Scientist: The target is the NIF system FeS cluster assembly NifU C-terminal domain-containing protein from Spiroplasma.

Target sequence: MEIKELEQKVKDILDQLRVYVTQDGGDMEFVALKDRIVYIRLLGNCVGCGLTEITYKEGIESILFEEFPYDIDGVELIM

Starting antibody Fv, with heavy (HC) and light (LC) chains each numbered sequentially: VH: EVTLKESGPALVKPTQTLTLTCTFSGFSLSTPAFGAGWIRQPPGKALEWLANIDGGDDKYYNPSLKNRLTISKDTSKNQVVLTMTNMDPVDTATYYCARIILDFFLVWGQGTMVTVSS VL: DIQMTQSPSSLSASVGDRVTITCLASEDISVRLAWYQQKPGKAPKLLIYAASLLKSGVPSRFSGSGSGTDYTLTISSLQPEDFATYYCQQDYSLPWTFGGGTKVEIK

In silico complex, binder last:
């Protein structure tokens, strides 16, 4: 899959998954896709709440592994 | 690849306690984003959510089952365990465990049929 | 509790037909809805999550849509392997609840 196509598909999925974060009073944004790693930023309520951030990051990562098993190696939080 | 397998008795007598075990392969229960749950399906009927447990060891139960349920995890065995007390013939169903991601059931076990009769 | 009303309860259709199944929530569930396929004697299989996201490996003839209380699963061109029962599930609030199911039969 071409990188631009992959990036757009990842952005589309993340936009739809925002409903799980905004229900808790937070938000999420795509930052970058580089070297098969998706970088995201969590915003709003519970920013810096360690376990909550890890739960979102790993949940999103699991979904992206299911959707892009040969193109994505992980998800990382920025800031 | 994550797989789940239910194990437990096929036949239980009324009033007895049912214990079901879900064994995970390809995924560690030590993962912080861990989620697992139990769902049942009586023959020919719809699915009913029973309980779930998350990585923080928070537990959630279907209130319709009046505290008959206990869910726990054993990370050393990579297992999730459900107990259901005071079994009745109406509890006859196929019982599934499932991996939960963001509150939906991503991966299901094959299911185990439990018959409650004398 | 949020009640999920599925319709129709059953339907028969021919290979190649467009099939539409609806799921009505008793209150706004903010697109927090999943669709599952279950074949006889088998465990349910996730098709769609977040109302419209297709799970990896699910054929593109499956699609989901909706918002608020009204949600739809569409099979654009029914295939013989799509003979199954389909369930919706809301994940907006506990207790998580399922629709009553829609049995799809192929003529």
């Amino acid at each position: 899959m071409e990188i631009k196509e992959l990036e757009q598909k990842v952005k589309d999925i993340l936009d739809q998954l925002r409903v799980y974060v905004t229900q808790d009073g937070g938000d999420m944004e795509f930052v970058a896709l580089k070297d098969r790693i998706v970088y995201i930023r969590l915003l709003g309520n519970c920013v810096g709440c360690g376990l909550t951030e890890i739960t979102y990051k790993e949940g999103i990562e699991s979904i992206l592994f299911e959707e892009f098993p040969y193109d994505i190696d992980g998800v990382e939080l920025i800031m | 690849e994550v797989t789940l397998k239910e194990s437990g008795p096929a036949l239980v007598k009324p009033t007895q306690t049912l214990t079901l075990t879900c064994t995970f392969s390809g995924f560690s229960l030590s993962t912080p984003a861990f989620g697992a749950g139990w769902i049942r399906q009586p023959p020919g009927k719809a699915l009913e959510w029973l309980a779930n447990i998350d990585g923080g060891d928070d537990k959630y139960y279907n209130p319709s089952l009046k505290n008959r349920l206990t869910i726990s995890k054993d990370t050393s065995k990579n297992q999730v365990v459900l107990t259901m007390t005071n079994m009745d013939p109406v509890d006859t169903a196929t019982y599934y465990c499932a991996r939960i991601i963001l509150d939906f059931f991503l991966v299901w076990g094959q299911g185990t049929m439990v018959t409650v009769s004398s | 509790d949020i009640q999920m009303t599925q319709s129709p309860s059953s339907l028969s259709a021919s290979v190649g037909d467009r099939v539409t199944i609806t799921c009505l929530a008793s209150e706004d569930i903010s697109v927090r809805l999943a669709w599952y396929q279950q074949k006889p004697g088998k465990a349910p299989k996730l098709l769609i999550y977040a109302a419209s996201l297709l799970k990896s490996g699910v054929p593109s003839r499956f699609s989901g849509s909706g918002s608020g209380t009204d949600y739809t699963l569409t099979i654009s061109s029914l295939q013989p392997e799509d003979f199954a029962t389909y369930y919706c599930q809301q994940d907006y609030s506990l207790p998580w609840t399922f629709g009553g199911g829609t049995k799809v039969e192929i003529k």

All structures and binding effects discussed here are computed predictions, not measurements.

The first mutant is LC Leu53Ile in CDR-L2, where leucine rests against target Ile13, Gln16 and Leu17. Predicted gain, loss or no change?

Colleague: No change, so the starting design remains our template, the best design so far. Isoleucine keeps target Gln16 and Leu17 but loses Ile13, a contact that apparently matters little.

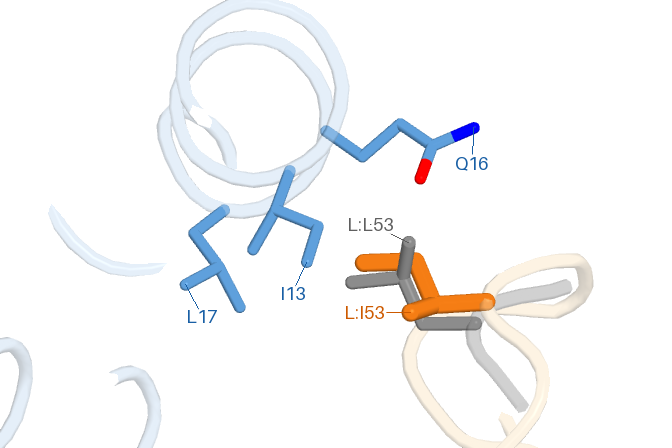
LC Leu53Ile is shown with the old side chain in gray, the new in orange, and target Ile13, Gln16 and Leu17 in blue. Throughout, dashed lines are the polar contacts of just the one model drawn; the text goes by what most predictions agree on, which may be fewer bonds.

Scientist: LC Tyr92 in CDR-L3 touches target Gln23 and makes a backbone hydrogen bond to it. Does Tyr92Phe improve predicted binding?

Colleague: No, it's roughly neutral and isn't kept. Phenylalanine preserves both interactions, which suggests neither needs the hydroxyl.

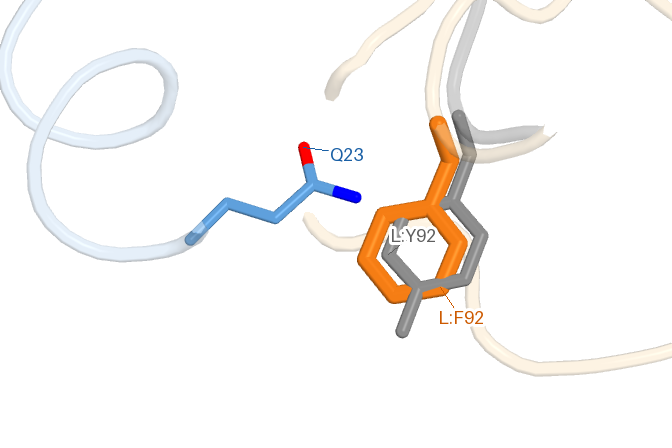
LC Tyr92Phe is shown beside target Gln23.

Scientist: HC Thr31 in CDR-H1 just grazes target Glu58. Is the Thr31Asn mutant expected to lose or gain affinity relative to the template?

Colleague: Neither, so threonine stays. Asparagine also only brushes Glu58. The backbone hydrogen bond from HC Ala33 to that glutamate disappears, at no evident cost.

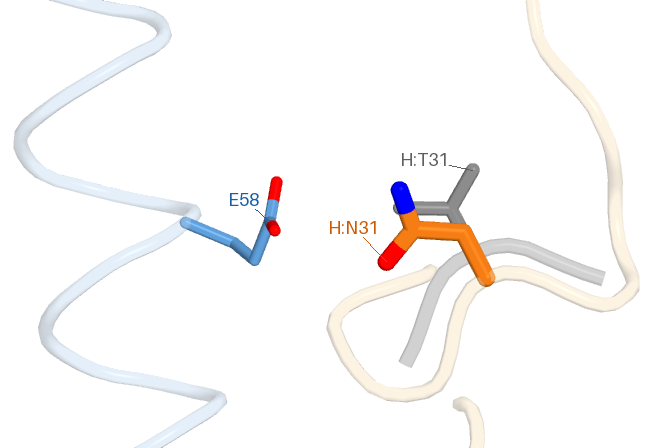
HC Thr31Asn is shown with target Glu58.

Scientist: Next door, HC Pro32 lies against target Ile54 and Glu58. Briefly: Pro32Ala and modelled binding?

Colleague: No real effect, and the template stands. Alanine retains only a faint contact with Glu58, so the proline ring's packing seems dispensable.

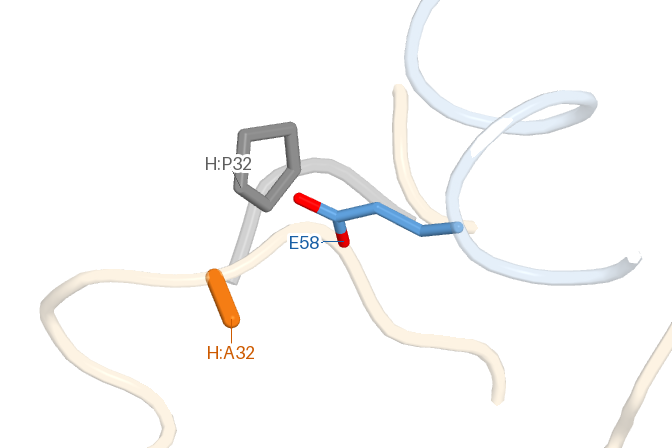
HC Pro32Ala is shown with target Glu58, with the old binder laid onto the new pose.

Scientist: HC Gly35 in CDR-H1 has no consistent contact with the target. Predicted gain, loss or no change from Gly35Arg?

Colleague: Gain, and this mutant becomes the template. Arginine has no lasting target contact either, so the contacts don't explain the result. A large side chain might support the neighbouring loops, but that is conjecture.

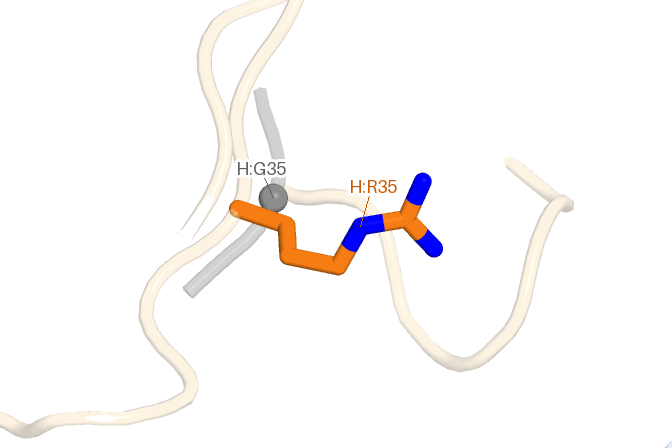
HC Gly35Arg is shown with no target residue close enough to draw.

Scientist: On this template, LC Tyr92 still touches target Gln23 and bonds to it through the backbone. Does Tyr92His improve computed binding?

Colleague: No, it's about neutral, so tyrosine stays. Histidine makes the same interactions, probably because its ring can still lie against the glutamine and the hydrogen bond needs only the main chain.

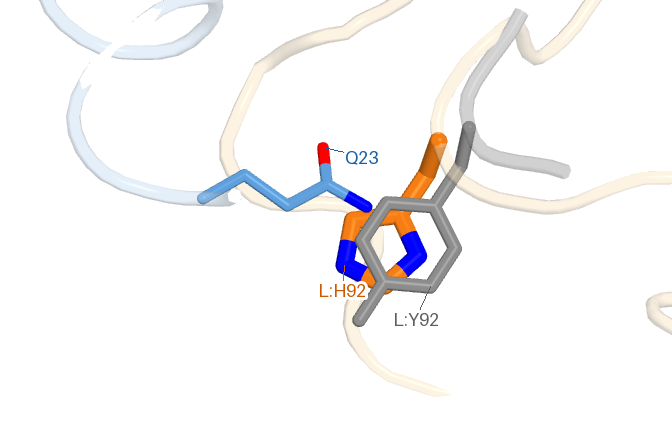
LC Tyr92His is shown beside target Gln23.

Scientist: Take that same tyrosine against target Gln23. With HC Arg35 now present, is LC Tyr92Phe predicted to lose or gain affinity?

Colleague: Again neither, and it isn't adopted. The contact and the backbone bond both survive, so the three rings look interchangeable here.

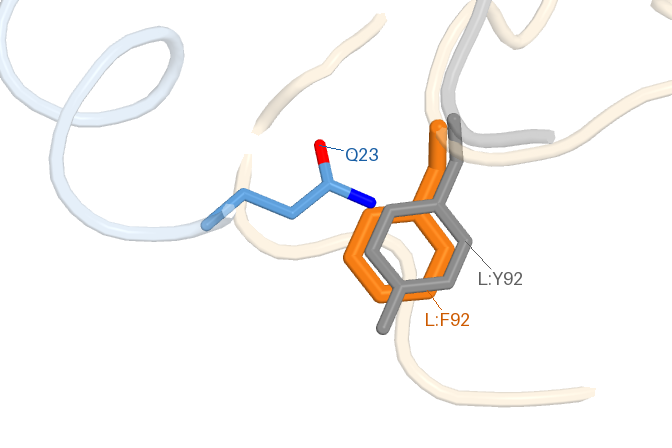
LC Tyr92Phe is shown with target Gln23.

Scientist: LC Leu53 now contacts target Gln16 and Leu17. Briefly: Leu53Ile on this template and predicted binding?

Colleague: No appreciable effect, so leucine remains. Isoleucine reaches the same residues, suggesting that either branched hydrophobic side chain suits this stretch of helix.

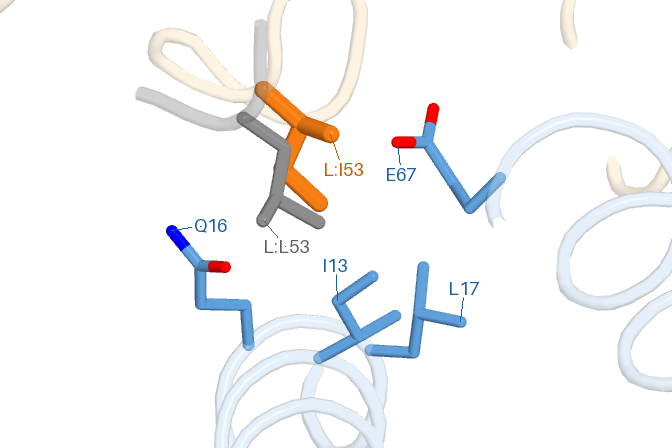
LC Leu53Ile is shown with target Ile13, Gln16, Leu17 and Glu67.

Scientist: LC Arg32 in CDR-L1 lies along target Val19 and Tyr20 and hydrogen-bonds to Gln23. Computed gain, loss or no change from Arg32Ser?

Colleague: A large loss, so arginine stays. The mutant can't be placed reliably on the target, leaving no new contacts to describe. Serine is probably too short to supply either arginine's packing surface or its far-reaching hydrogen bond.

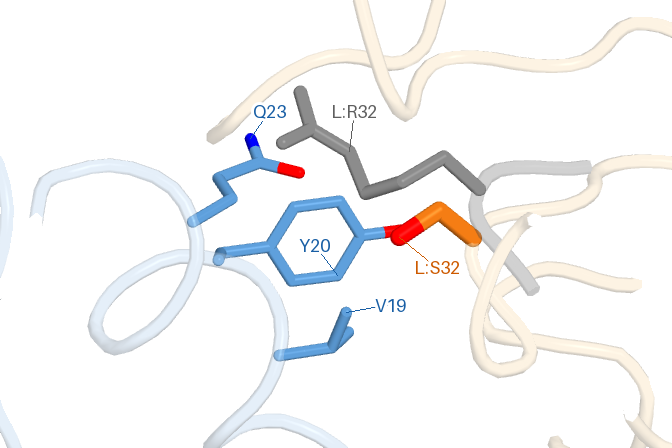
LC Arg32Ser is shown with target Val19, Tyr20 and Gln23.

Scientist: HC Pro32 touches target Ile54 in the current template. Does Pro32Gly improve modelled binding?

Colleague: No, it's roughly neutral and isn't carried forward. Glycine holds no stable contact with the target, another sign that this side chain contributes little.

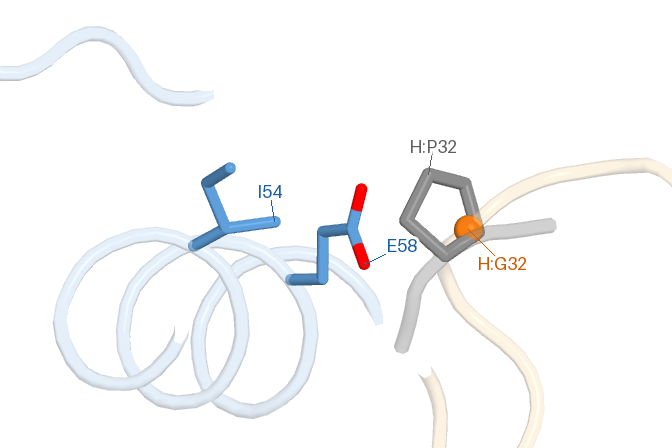
HC Pro32Gly is shown with target Ile54 and Glu58.

Scientist: Back to LC Arg32, with its contacts to target Val19 and Tyr20 and its bond to Gln23. Is Arg32Leu expected to lose or gain affinity?

Colleague: It loses a great deal of predicted affinity and is dropped. No trustworthy bound arrangement emerges. Leucine offers hydrophobic bulk but no side-chain hydrogen bond, while serine is polar but short. Together they suggest the position needs both length and a polar tip.

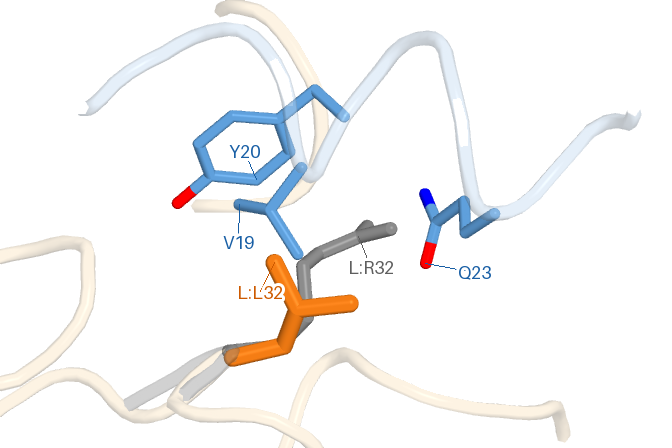
LC Arg32Leu is shown with target Val19, Tyr20 and Gln23.

Scientist: In the same loop, LC Ser30 only skims target Val19. Briefly: Ser30Gly and computed binding?

Colleague: Essentially no effect, so the template is unchanged. Glycine is just as marginal against Val19, and the serine hydroxyl presumably does little at this edge.

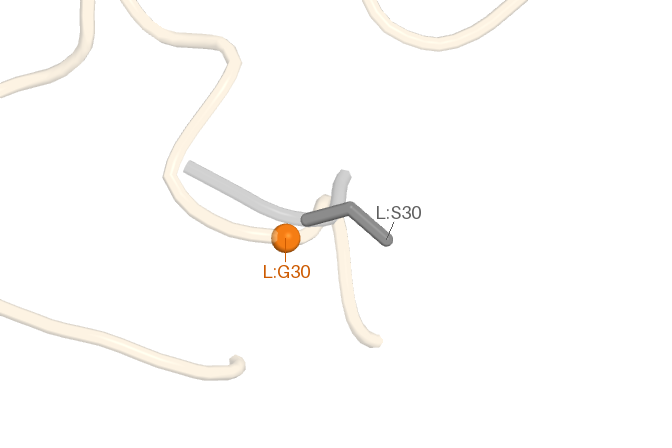
LC Ser30Gly is shown with no target residue near enough to draw.

Scientist: HC Leu102 in CDR-H3 sits against target Tyr20. Predicted gain, loss or no change from Leu102Glu?

Colleague: Loss, so leucine is retained. Glutamate still touches Tyr20, but the surroundings, including target Leu17, Ile60 and Ile63, are largely hydrophobic. The likely cost is stripping water from a charge without giving it a partner.

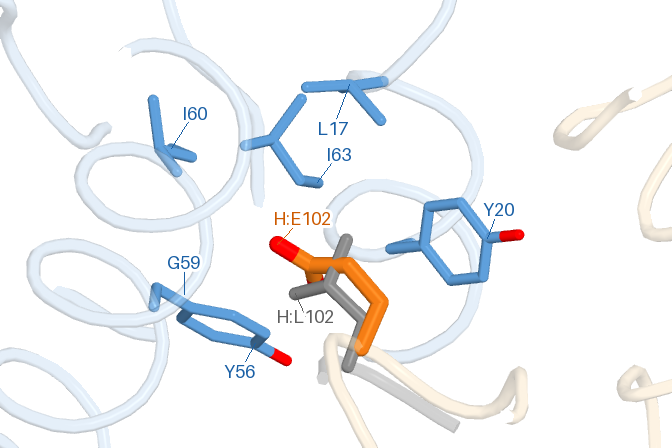
HC Leu102Glu is shown with target Leu17, Tyr20, Tyr56, Gly59, Ile60 and Ile63.

Scientist: Further along CDR-H3, HC Leu106 hardly reaches target Glu66. Does Leu106Tyr improve predicted binding?

Colleague: Yes, and it joins HC Arg35 in the template. Tyrosine makes fuller contact with Glu66. Elsewhere, HC Leu102 picks up target Leu17, and HC Asp103 picks up target Tyr20. The larger ring may bridge a gap and help the whole loop settle against the target.

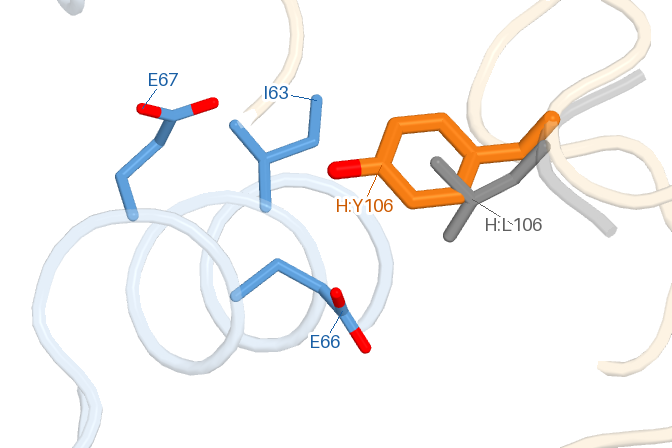
HC Leu106Tyr is shown with target Ile63, Glu66 and Glu67.

Scientist: So HC Asp103, also in CDR-H3, now meets target Tyr20. Is Asp103Phe expected to lose or gain affinity relative to this template?

Colleague: It gains predicted affinity and becomes the template. Phenylalanine contacts both Tyr20 and Tyr56 of the target. Around it, HC Leu102 trades target Leu17 for Tyr56, HC Phe104 takes up Leu17, and LC Ala50 gains a backbone hydrogen bond to target Gln16. LC Val31 loses target Val19. An aromatic ring probably suits the two tyrosines better than a carboxylate does, echoing the result with glutamate at HC 102.

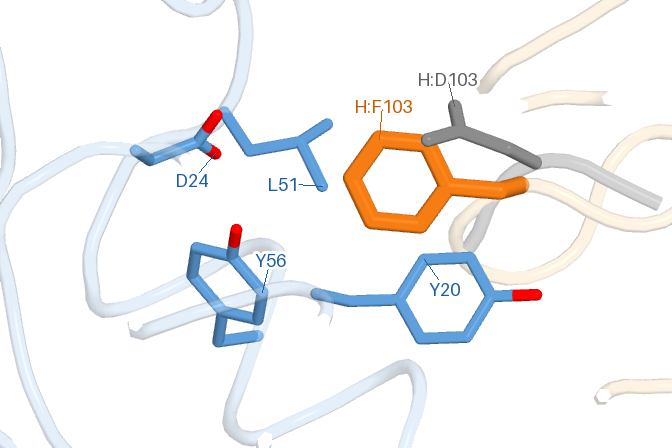
HC Asp103Phe is shown with target Tyr20, Asp24, Leu51 and Tyr56.

Scientist: Which design comes out best overall?

Colleague: The one carrying the three HC replacements Gly35Arg, Leu106Tyr and Asp103Phe. It is predicted to bind far better than the starting design, and its interface is modelled with confidence.

Its sequence: VH: EVTLKESGPALVKPTQTLTLTCTFSGFSLSTPAFRAGWIRQPPGKALEWLANIDGGDDKYYNPSLKNRLTISKDTSKNQVVLTMTNMDPVDTATYYCARIILFFFYVWGQGTMVTVSS VL: DIQMTQSPSSLSASVGDRVTITCLASEDISVRLAWYQQKPGKAPKLLIYAASLLKSGVPSRFSGSGSGTDYTLTISSLQPEDFATYYCQQDYSLPWTFGGGTKVEIK

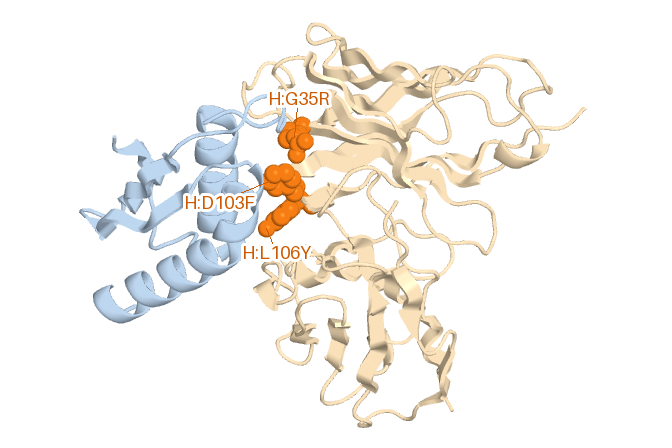
The whole final complex is shown with the target in pale blue, the binder in pale orange, and the side chains that differ from the start as orange spheres.

Scientist: What does this target want from a binder?

Colleague: The predictions favor a hydrophobic, aromatic CDR-H3 laid across the target's helices. HC Ile101 and Leu102 cover the surface around target Gly59 and Ile63. HC Phe103 meets target Tyr20 and Tyr56, HC Phe104 meets Leu17, Tyr20 and Ile63, and HC Tyr106 meets Ile63 and Glu66. Arginine is also favored over glycine at HC 35, for reasons that remain unclear.

On the LC, the clearest preference is for Arg32, whose long side chain lies against target Tyr20 and hydrogen-bonds to Gln23. LC Tyr49 and Leu53 add packing around target Leu17. Further hydrogen bonds run from LC Ala50 and Ser52 to target Gln16, from LC Ser56 to the backbone of target Glu66, and from LC Asp91 to target Tyr20, though no replacement tests those donors and acceptors.

The replacements at HC 31 and 32 and at LC 30, 53 and 92 are tolerated but bring no predicted gain. What the predictions advise against is an acidic side chain at HC 102 or 103, and giving up LC Arg32 for something shorter, whether polar or hydrophobic.